Client: The target is the flagellar export chaperone FliS from Chromobacterium: MEYAAVDNYTRAHVDMRLVGASPVELVLLLTDGLLEELCRVKSHILHQRLAEKEKSVDKCLRILHGLSASLDLERQDSLAHEMDKLYMHCAWKLNDASARLVVEPLDEVIKLTSDIREGWQNAFDENR

The starting binder is a nanobody: EVQLQESGGGLVQAGGSLRLSCAASGRTSRTYLMGWFRQAPGKEREFVAEISMLSGSTYYADSVKGRFTISRDNAKNTVYLQMNSLKPEDTAVYYCAADDYLESGYAYWGQGTQVTVSS

Predicted starting complex, target first:
Amino acid sequence: MEYAAVDNYTRAHVDMRLVGASPVELVLLLTDGLLEELCRVKSHILHQRLAEKEKSVDKCLRILHGLSASLDLERQDSLAHEMDKLYMHCAWKLNDASARLVVEPLDEVIKLTSDIREGWQNAFDENR
Amino acid sequence: EVQLQESGGGLVQAGGSLRLSCAASGRTSRTYLMGWFRQAPGKEREFVAEISMLSGSTYYADSVKGRFTISRDNAKNTVYLQMNSLKPEDTAVYYCAADDYLESGYAYWGQGTQVTVSS
Repeated sequence: MEYAAVDNYTRAHVDMRLVGASPVELVLLLTDGLLEELCRVKSHILHQRLAEKEKSVDKCLRILHGLSASLDLERQDSLAHEMDKLYMHCAWKLNDASARLVVEPLDEVIKLTSDIREGWQNAFDENR
Repeated sequence: EVQLQESGGGLVQAGGSLRLSCAASGRTSRTYLMGWFRQAPGKEREFVAEISMLSGSTYYADSVKGRFTISRDNAKNTVYLQMNSLKPEDTAVYYCAADDYLESGYAYWGQGTQVTVSS
């Protein structure tokens, strides 16, 4: 139940494509969903839609938590631990932007998330 | 650079309906949000509706909620605004807009299409 918003977002957004998706494809779809919702947070801040901003921030945080929870931290894989740190950093920056109603920390999260997406996309392309 | 082309404007009687279309072309890879804005003569441009291109989630200005519906067709990179129960105060030039997530706010704008609602 803690991830109900992520589950609803995933089902509403990608239900028809999750059947047969590889783990990397799922991460890419969730990361794209995160980027889109971050853009909605920015739009809500810029247009002073505070109630909608809170809903969008909640969705972003739940997606980030789901991405972090999907990491196999039981492996002694430094990449998984570095990714977890990056997701936690994004969550902290997002909360900072939301609390201060400014877009600069949010733009940093968007850029970092875009870089993370590019990394997963490259890994996906190499394994095809 | 994204190019936006609106169509579907025109003259309509109060209570009538009209459907606007906005076709997006060019580099749309950084566009997650598209929306409609309007500007009546002598007034500031105002937000009408917004749609998230991946999820389909929508947001509406209070003045049009329940009467207007924004939708998208991602295969055609096209967004629609279905306008029902039109009122004379809906008379305006309607602009399509698209974001670039690495920029501030909506980055790309169409040329606009006139909607005139007669009483």

Where do they meet?

Consultant: Mainly on the target's helices, around Asp32 to His47 and Asp107 to Arg117, with Arg49 in a loop. Numbering is sequential along each chain, without an antibody scheme. All structures and binding effects here are computed estimates, which only experiments could confirm.

Client: The binder's Asp99, in CDR3, grazes target Cys39. What does Asp99Glu do to the interaction?

Consultant: It is predicted to loosen it, leaving no reliable pose. The charge is unchanged, so the extra length may be the problem.

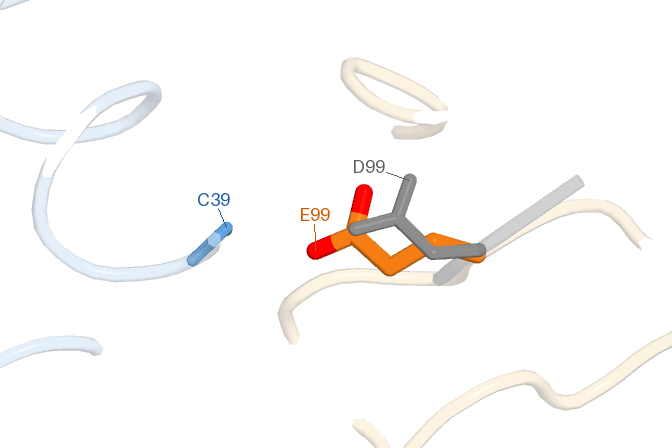
Asp99Glu near target Cys39, with the old side chain gray, the new one orange and target residues blue. Here and below, any dashes link polar atoms that lie close in one sampled model; a bond that most other predictions lack is treated as absent in the text.

Client: In CDR2, Leu54 packs against target His13, Asp32 and Glu36, and its backbone hydrogen-bonds to His13 and Glu36. Gly105, in CDR3, brushes target Lys42. Would you expect Leu54Ile with Gly105Pro to help?

Consultant: No, the pair should greatly hinder engagement, and no dependable pose emerges. Isoleucine branches near the backbone and proline restricts it, so either could distort a loop.

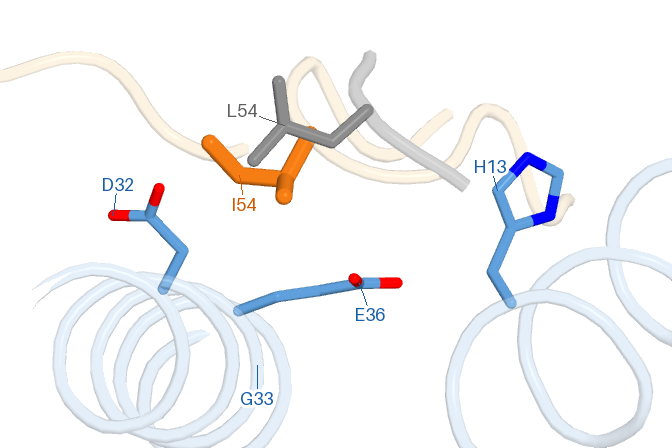
Leu54Ile with target His13, Asp32, Gly33 and Glu36.

Client: The binder's Tyr32, in CDR1, hydrogen-bonds to target Asp32 and rests against Leu35, Glu36 and Cys39. Should Tyr32Phe be avoided?

Consultant: Yes, predicted binding drops sharply and the pose becomes uncertain. Only the hydroxyl is removed, which suggests that its bond to the target's Asp32 matters.

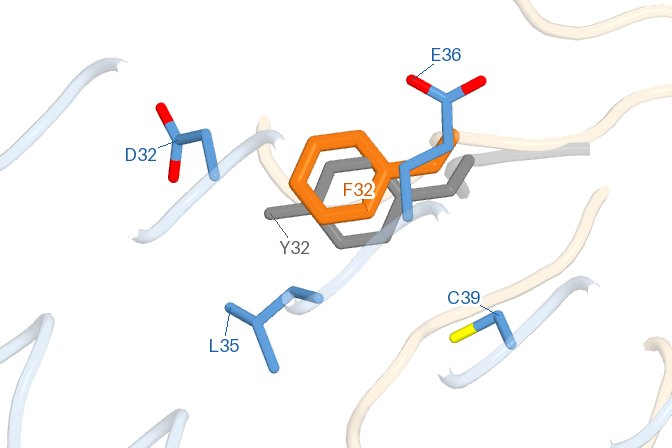
Tyr32Phe with target Asp32, Leu35, Glu36 and Cys39.

Client: Take Leu54, against target His13, Asp32 and Glu36, and Asp99, near target Cys39. Is Leu54Ile with Asp99Ala harmful or helpful?

Consultant: Very harmful in the prediction, with no credible placement of the binder. Changed branching or the lost carboxylate could be responsible.

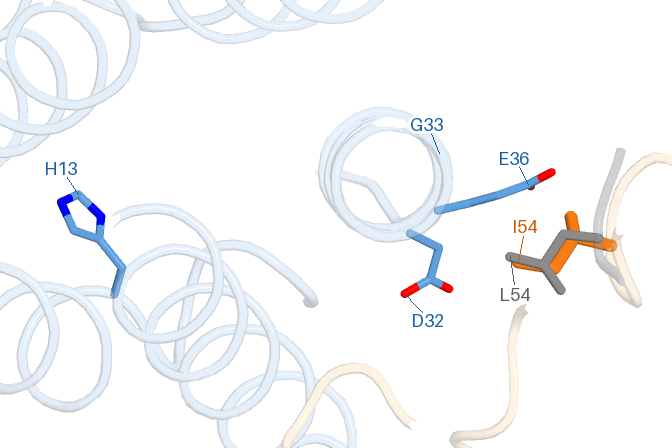
Leu54Ile beside target His13, Asp32, Gly33 and Glu36.

Client: Tyr101, in CDR3, lies against target Cys39, Ile110 and Ser114. If we make Tyr101Leu, do we lose affinity?

Consultant: No, predicted affinity is about the same. Leucine packs against target Leu35 and Ile110, while the binder's Tyr59 loses its packing with target Arg49. A sizeable hydrophobic group seems sufficient, but with no gain, tyrosine stays.

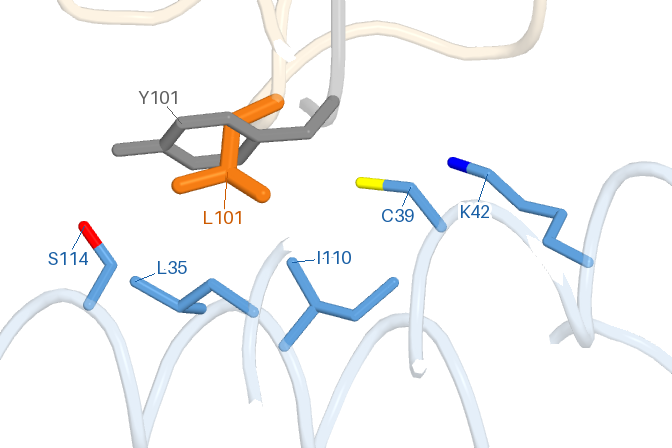
Tyr101Leu with target Leu35, Cys39, Lys42, Ile110 and Ser114.

Client: Leu33, in CDR1, contacts target Cys39 and Arg40, and Leu54 sits against target His13, Asp32 and Glu36. What does Leu33Trp with Leu54Ile do?

Consultant: It should loosen the interaction greatly, and the pose is unresolved. Tryptophan may be too bulky. Leu54Ile is also suspect, being shared by three poor designs, but none isolates it.

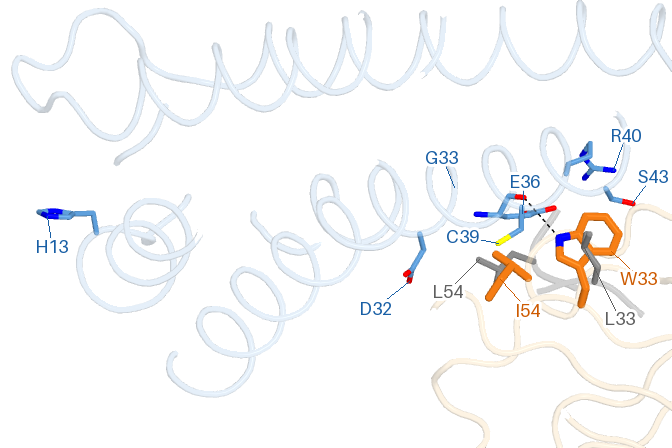
Leu33Trp and Leu54Ile with target residues including His13, Asp32, Glu36, Cys39 and Arg40.

Client: Ser52, in CDR2, touches target Glu36 and hydrogen-bonds to Arg40. Would you expect Ser52Glu to help?

Consultant: No, it should hinder engagement badly, with no trustworthy pose. Glutamate could in principle pair with that arginine, but probably lacks room, and it brings negative charge near target Glu36 and Glu37.

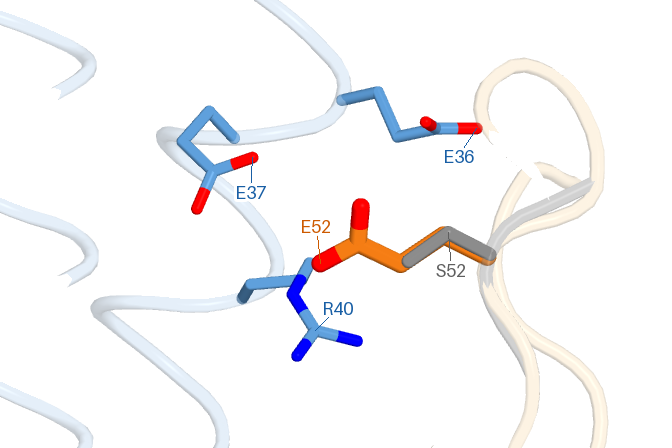
Ser52Glu laid onto the earlier design's pose, with target Glu36, Glu37 and Arg40.

Client: Should Ser52Gly, which removes the side chain that meets target Glu36 and Arg40, be avoided?

Consultant: No, it boosts predicted binding and becomes the best design so far. Glycine only skims those two residues. Extra room or backbone freedom apparently outweighs the serine's hydrogen bond.

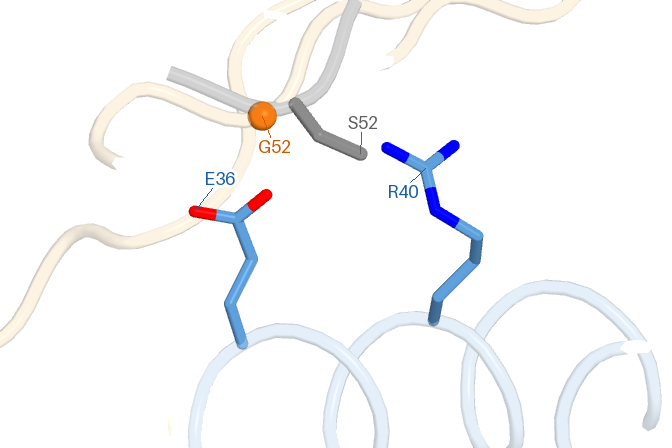
Ser52Gly with target Glu36 and Arg40.

Client: Neither Ser29 in CDR1 nor Asp100 in CDR3 touches the target consistently. Is adding Ser29Phe and Asp100Leu harmful or helpful?

Consultant: Helpful, by prediction, and both join Gly52 in the best design so far. Neither new residue makes a lasting contact. Elsewhere, the binder's Phe47 now packs against target His47 and its Glu50 against target Arg40, while its Arg30 approaches the similarly charged target Arg117. The effect may be indirect, through loop shape, and cannot be assigned to either mutation.

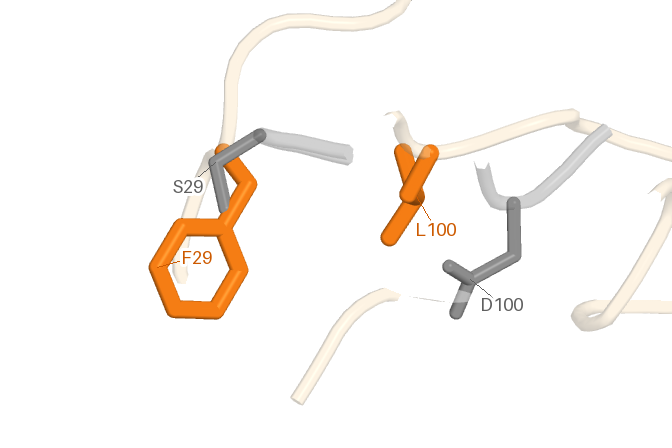
Asp100Leu and Ser29Phe, with no target residue close enough to be drawn.

Client: Ser55, in CDR2, hydrogen-bonds to target Glu36 through both backbone and side chain. If we make Ser55Arg, do we lose affinity?

Consultant: Yes, predicted affinity falls steeply. Arginine keeps the backbone bond and forms a salt bridge with target Glu37, but loses the side-chain bond and comes near the positive Lys59 of the target. Those costs probably exceed the bridge's value.

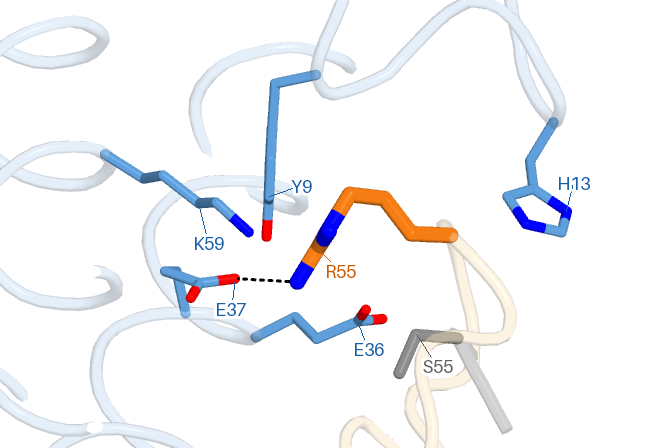
Ser55Arg with target Tyr9, His13, Glu36, Glu37 and Lys59.

Client: The binder's Gly52 lightly touches target Glu36 and Arg40. What does Gly52Asp do?

Consultant: It is expected to loosen the interaction severely, leaving no convincing pose. Even this shorter acid may be crowded, or repelled by the target's glutamates.

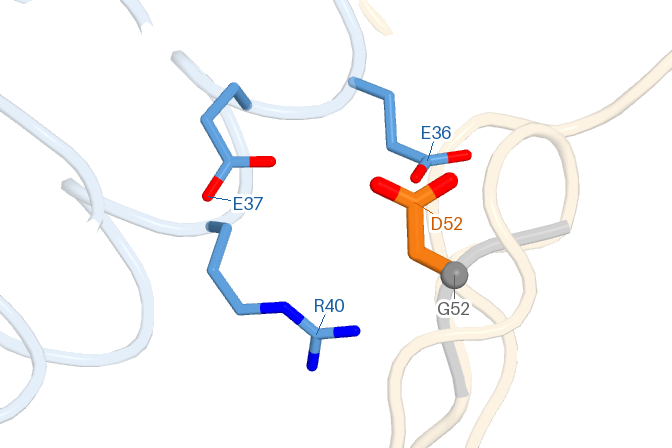
Gly52Asp laid onto the earlier design's pose, with target Glu36, Glu37 and Arg40.

Client: The binder's Tyr32 now packs against target Asp32, Leu35 and Glu36, still hydrogen-bonding to the aspartate. Would you expect Tyr32Arg to help?

Consultant: No, predicted engagement seems unaffected, so tyrosine stays. Arginine forms a salt bridge with target Asp32 and packs along Leu35, Glu36 and Cys39, though it nears the positive Arg117. The binder's Arg30 moves away from that arginine, and its Tyr101 and Leu102 gain contacts with target Leu35 and Ser114, respectively. Tyrosine and arginine can both donate a hydrogen bond to the aspartate, which may explain why phenylalanine fares worse.

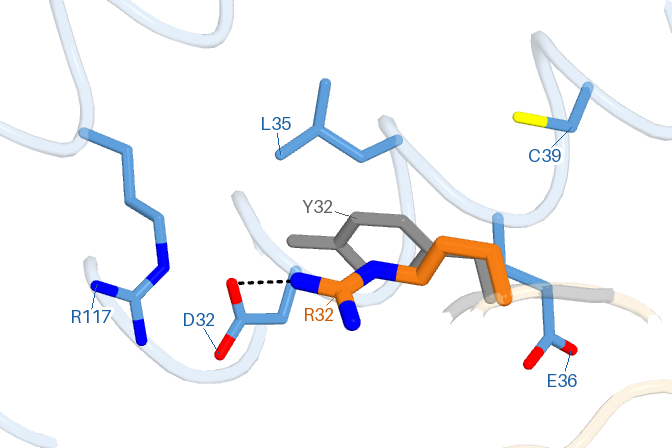
Tyr32Arg with target Asp32, Leu35, Glu36, Cys39 and Arg117.

Client: Arg30, in CDR1, packs against target Arg117 despite their like charges. Should Arg30Thr be avoided?

Consultant: Yes, modelled binding drops. Threonine makes no sustained target contact, so the long side chain's packing may be worth more than the repulsion costs.

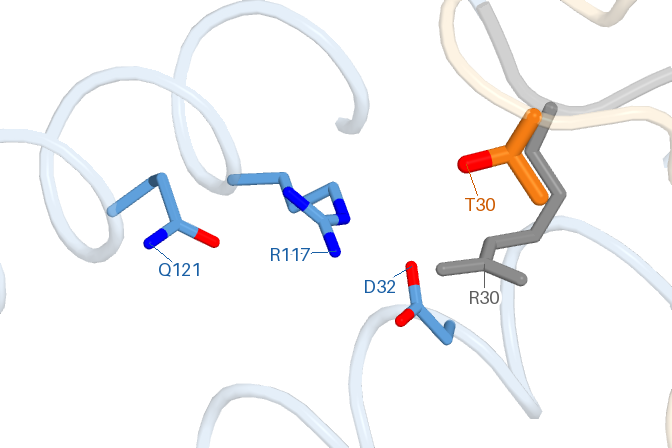
Arg30Thr with target Asp32, Arg117 and Gln121.

Client: Ser104, in CDR3, just reaches target Lys42 and Asp107. Is Ser104Pro harmful or helpful?

Consultant: It is predicted to help, and is kept in the best design so far. Proline packs against target Asp107, and its ring may also steady the loop in a suitable shape.

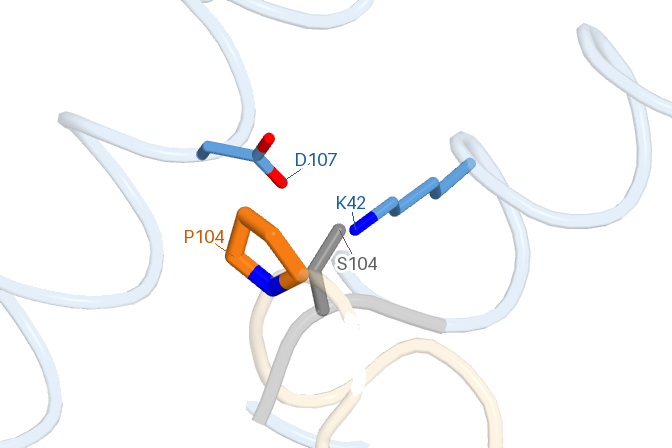
Ser104Pro with target Lys42 and Asp107.

Client: Tyr59, in CDR2, contacts target Arg40, His44, Arg49 and Glu52, and hydrogen-bonds to that glutamate. If we make Tyr59Leu, do we lose affinity?

Consultant: Yes, computed affinity falls a long way. Leucine retains only the Arg49 contact, and the binder's Phe47 loses target His47. This polar patch seems to need the ring's reach, the hydroxyl or both.

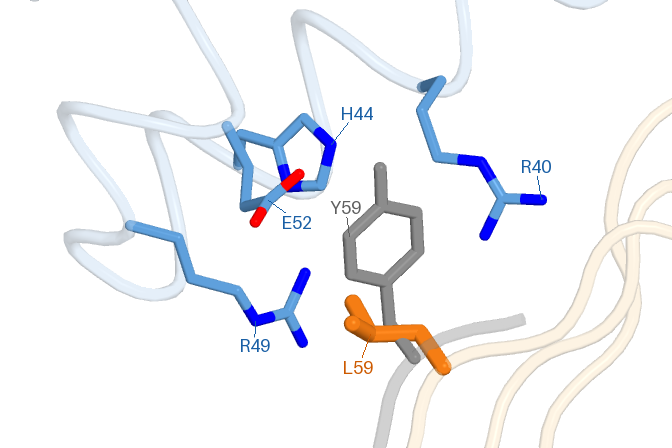
Tyr59Leu with target Arg40, His44, Arg49 and Glu52.

Client: The binder's Tyr101 now lies against target Cys39, Lys42, Ser43, Leu46 and His47. What does Tyr101Ser do?

Consultant: It should loosen the interaction. Serine makes only glancing contact with target Ile110 and Ser114. Since leucine is tolerated in the starting design, the likely loss is hydrophobic bulk.

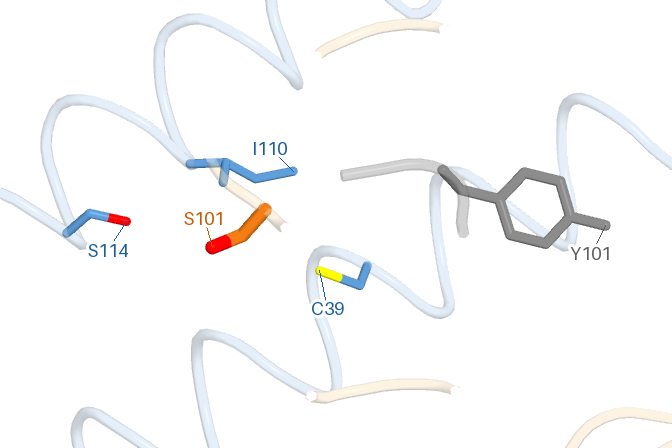
Tyr101Ser, with the old binder laid onto the new pose, near target Cys39, Ile110 and Ser114.

Client: Would you expect Gly52Gln to help, where the binder's glycine skims target Glu36 and Arg40?

Consultant: No, it should strongly hinder engagement, and the pose is indeterminate. Glutamine is uncharged yet fares poorly like both acids, which points to size as the shared problem.

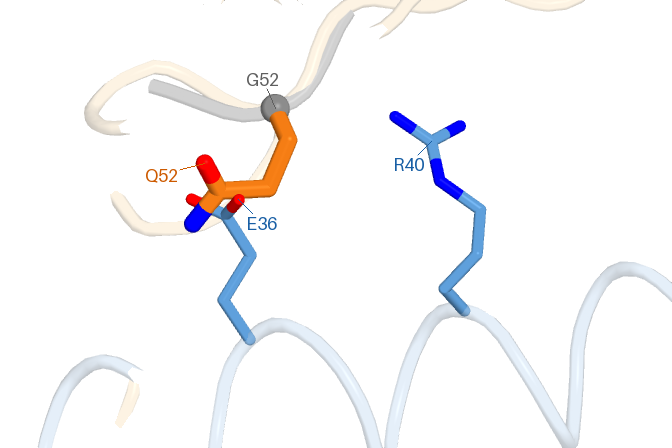
Gly52Gln laid onto the earlier design's pose, with target Glu36 and Arg40.

Client: Which design is best overall?

Consultant: The one carrying Ser29Phe, Ser52Gly, Asp100Leu and Ser104Pro. It is predicted to bind far better than the start, with a confidently modelled interface.

Its sequence is: EVQLQESGGGLVQAGGSLRLSCAASGRTFRTYLMGWFRQAPGKEREFVAEIGMLSGSTYYADSVKGRFTISRDNAKNTVYLQMNSLKPEDTAVYYCAADLYLEPGYAYWGQGTQVTVSS

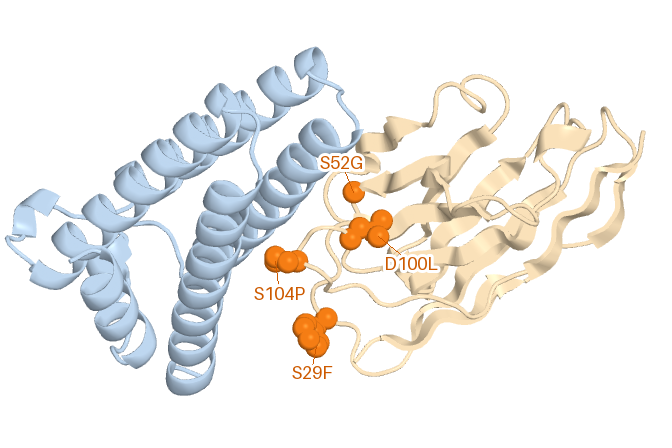
The final complex, with the target pale blue, the binder pale orange and side chains that differ from the start as orange spheres.

Client: So what does this target want from a binder?

Consultant: The predictions favor a close fit around the target's Glu36 and Arg40. On the binder, that means glycine at 52, a small hydrogen-bonding serine at 55, and backbone bonds from 53 to 55 reaching Glu36. The binder's Leu33 packs against target Arg40, its Ser57 hydrogen-bonds to it, and its Glu50 bridges both Arg40 and Arg49.

Around that core, they favor a donor for target Asp32 at binder position 32, either tyrosine or arginine, along with tyrosine at 59, a sizeable hydrophobic residue at 101, arginine at 30 and proline at 104. Phe29 and Leu100 are supported only as a pair.

They argue against side chains larger than serine at 52, phenylalanine at 32, arginine at 55, leucine at 59, glutamate at 99, and shortening 30 to threonine or 101 to serine. Leu54Ile and the mutations paired with it call for caution, though their separate effects remain unknown.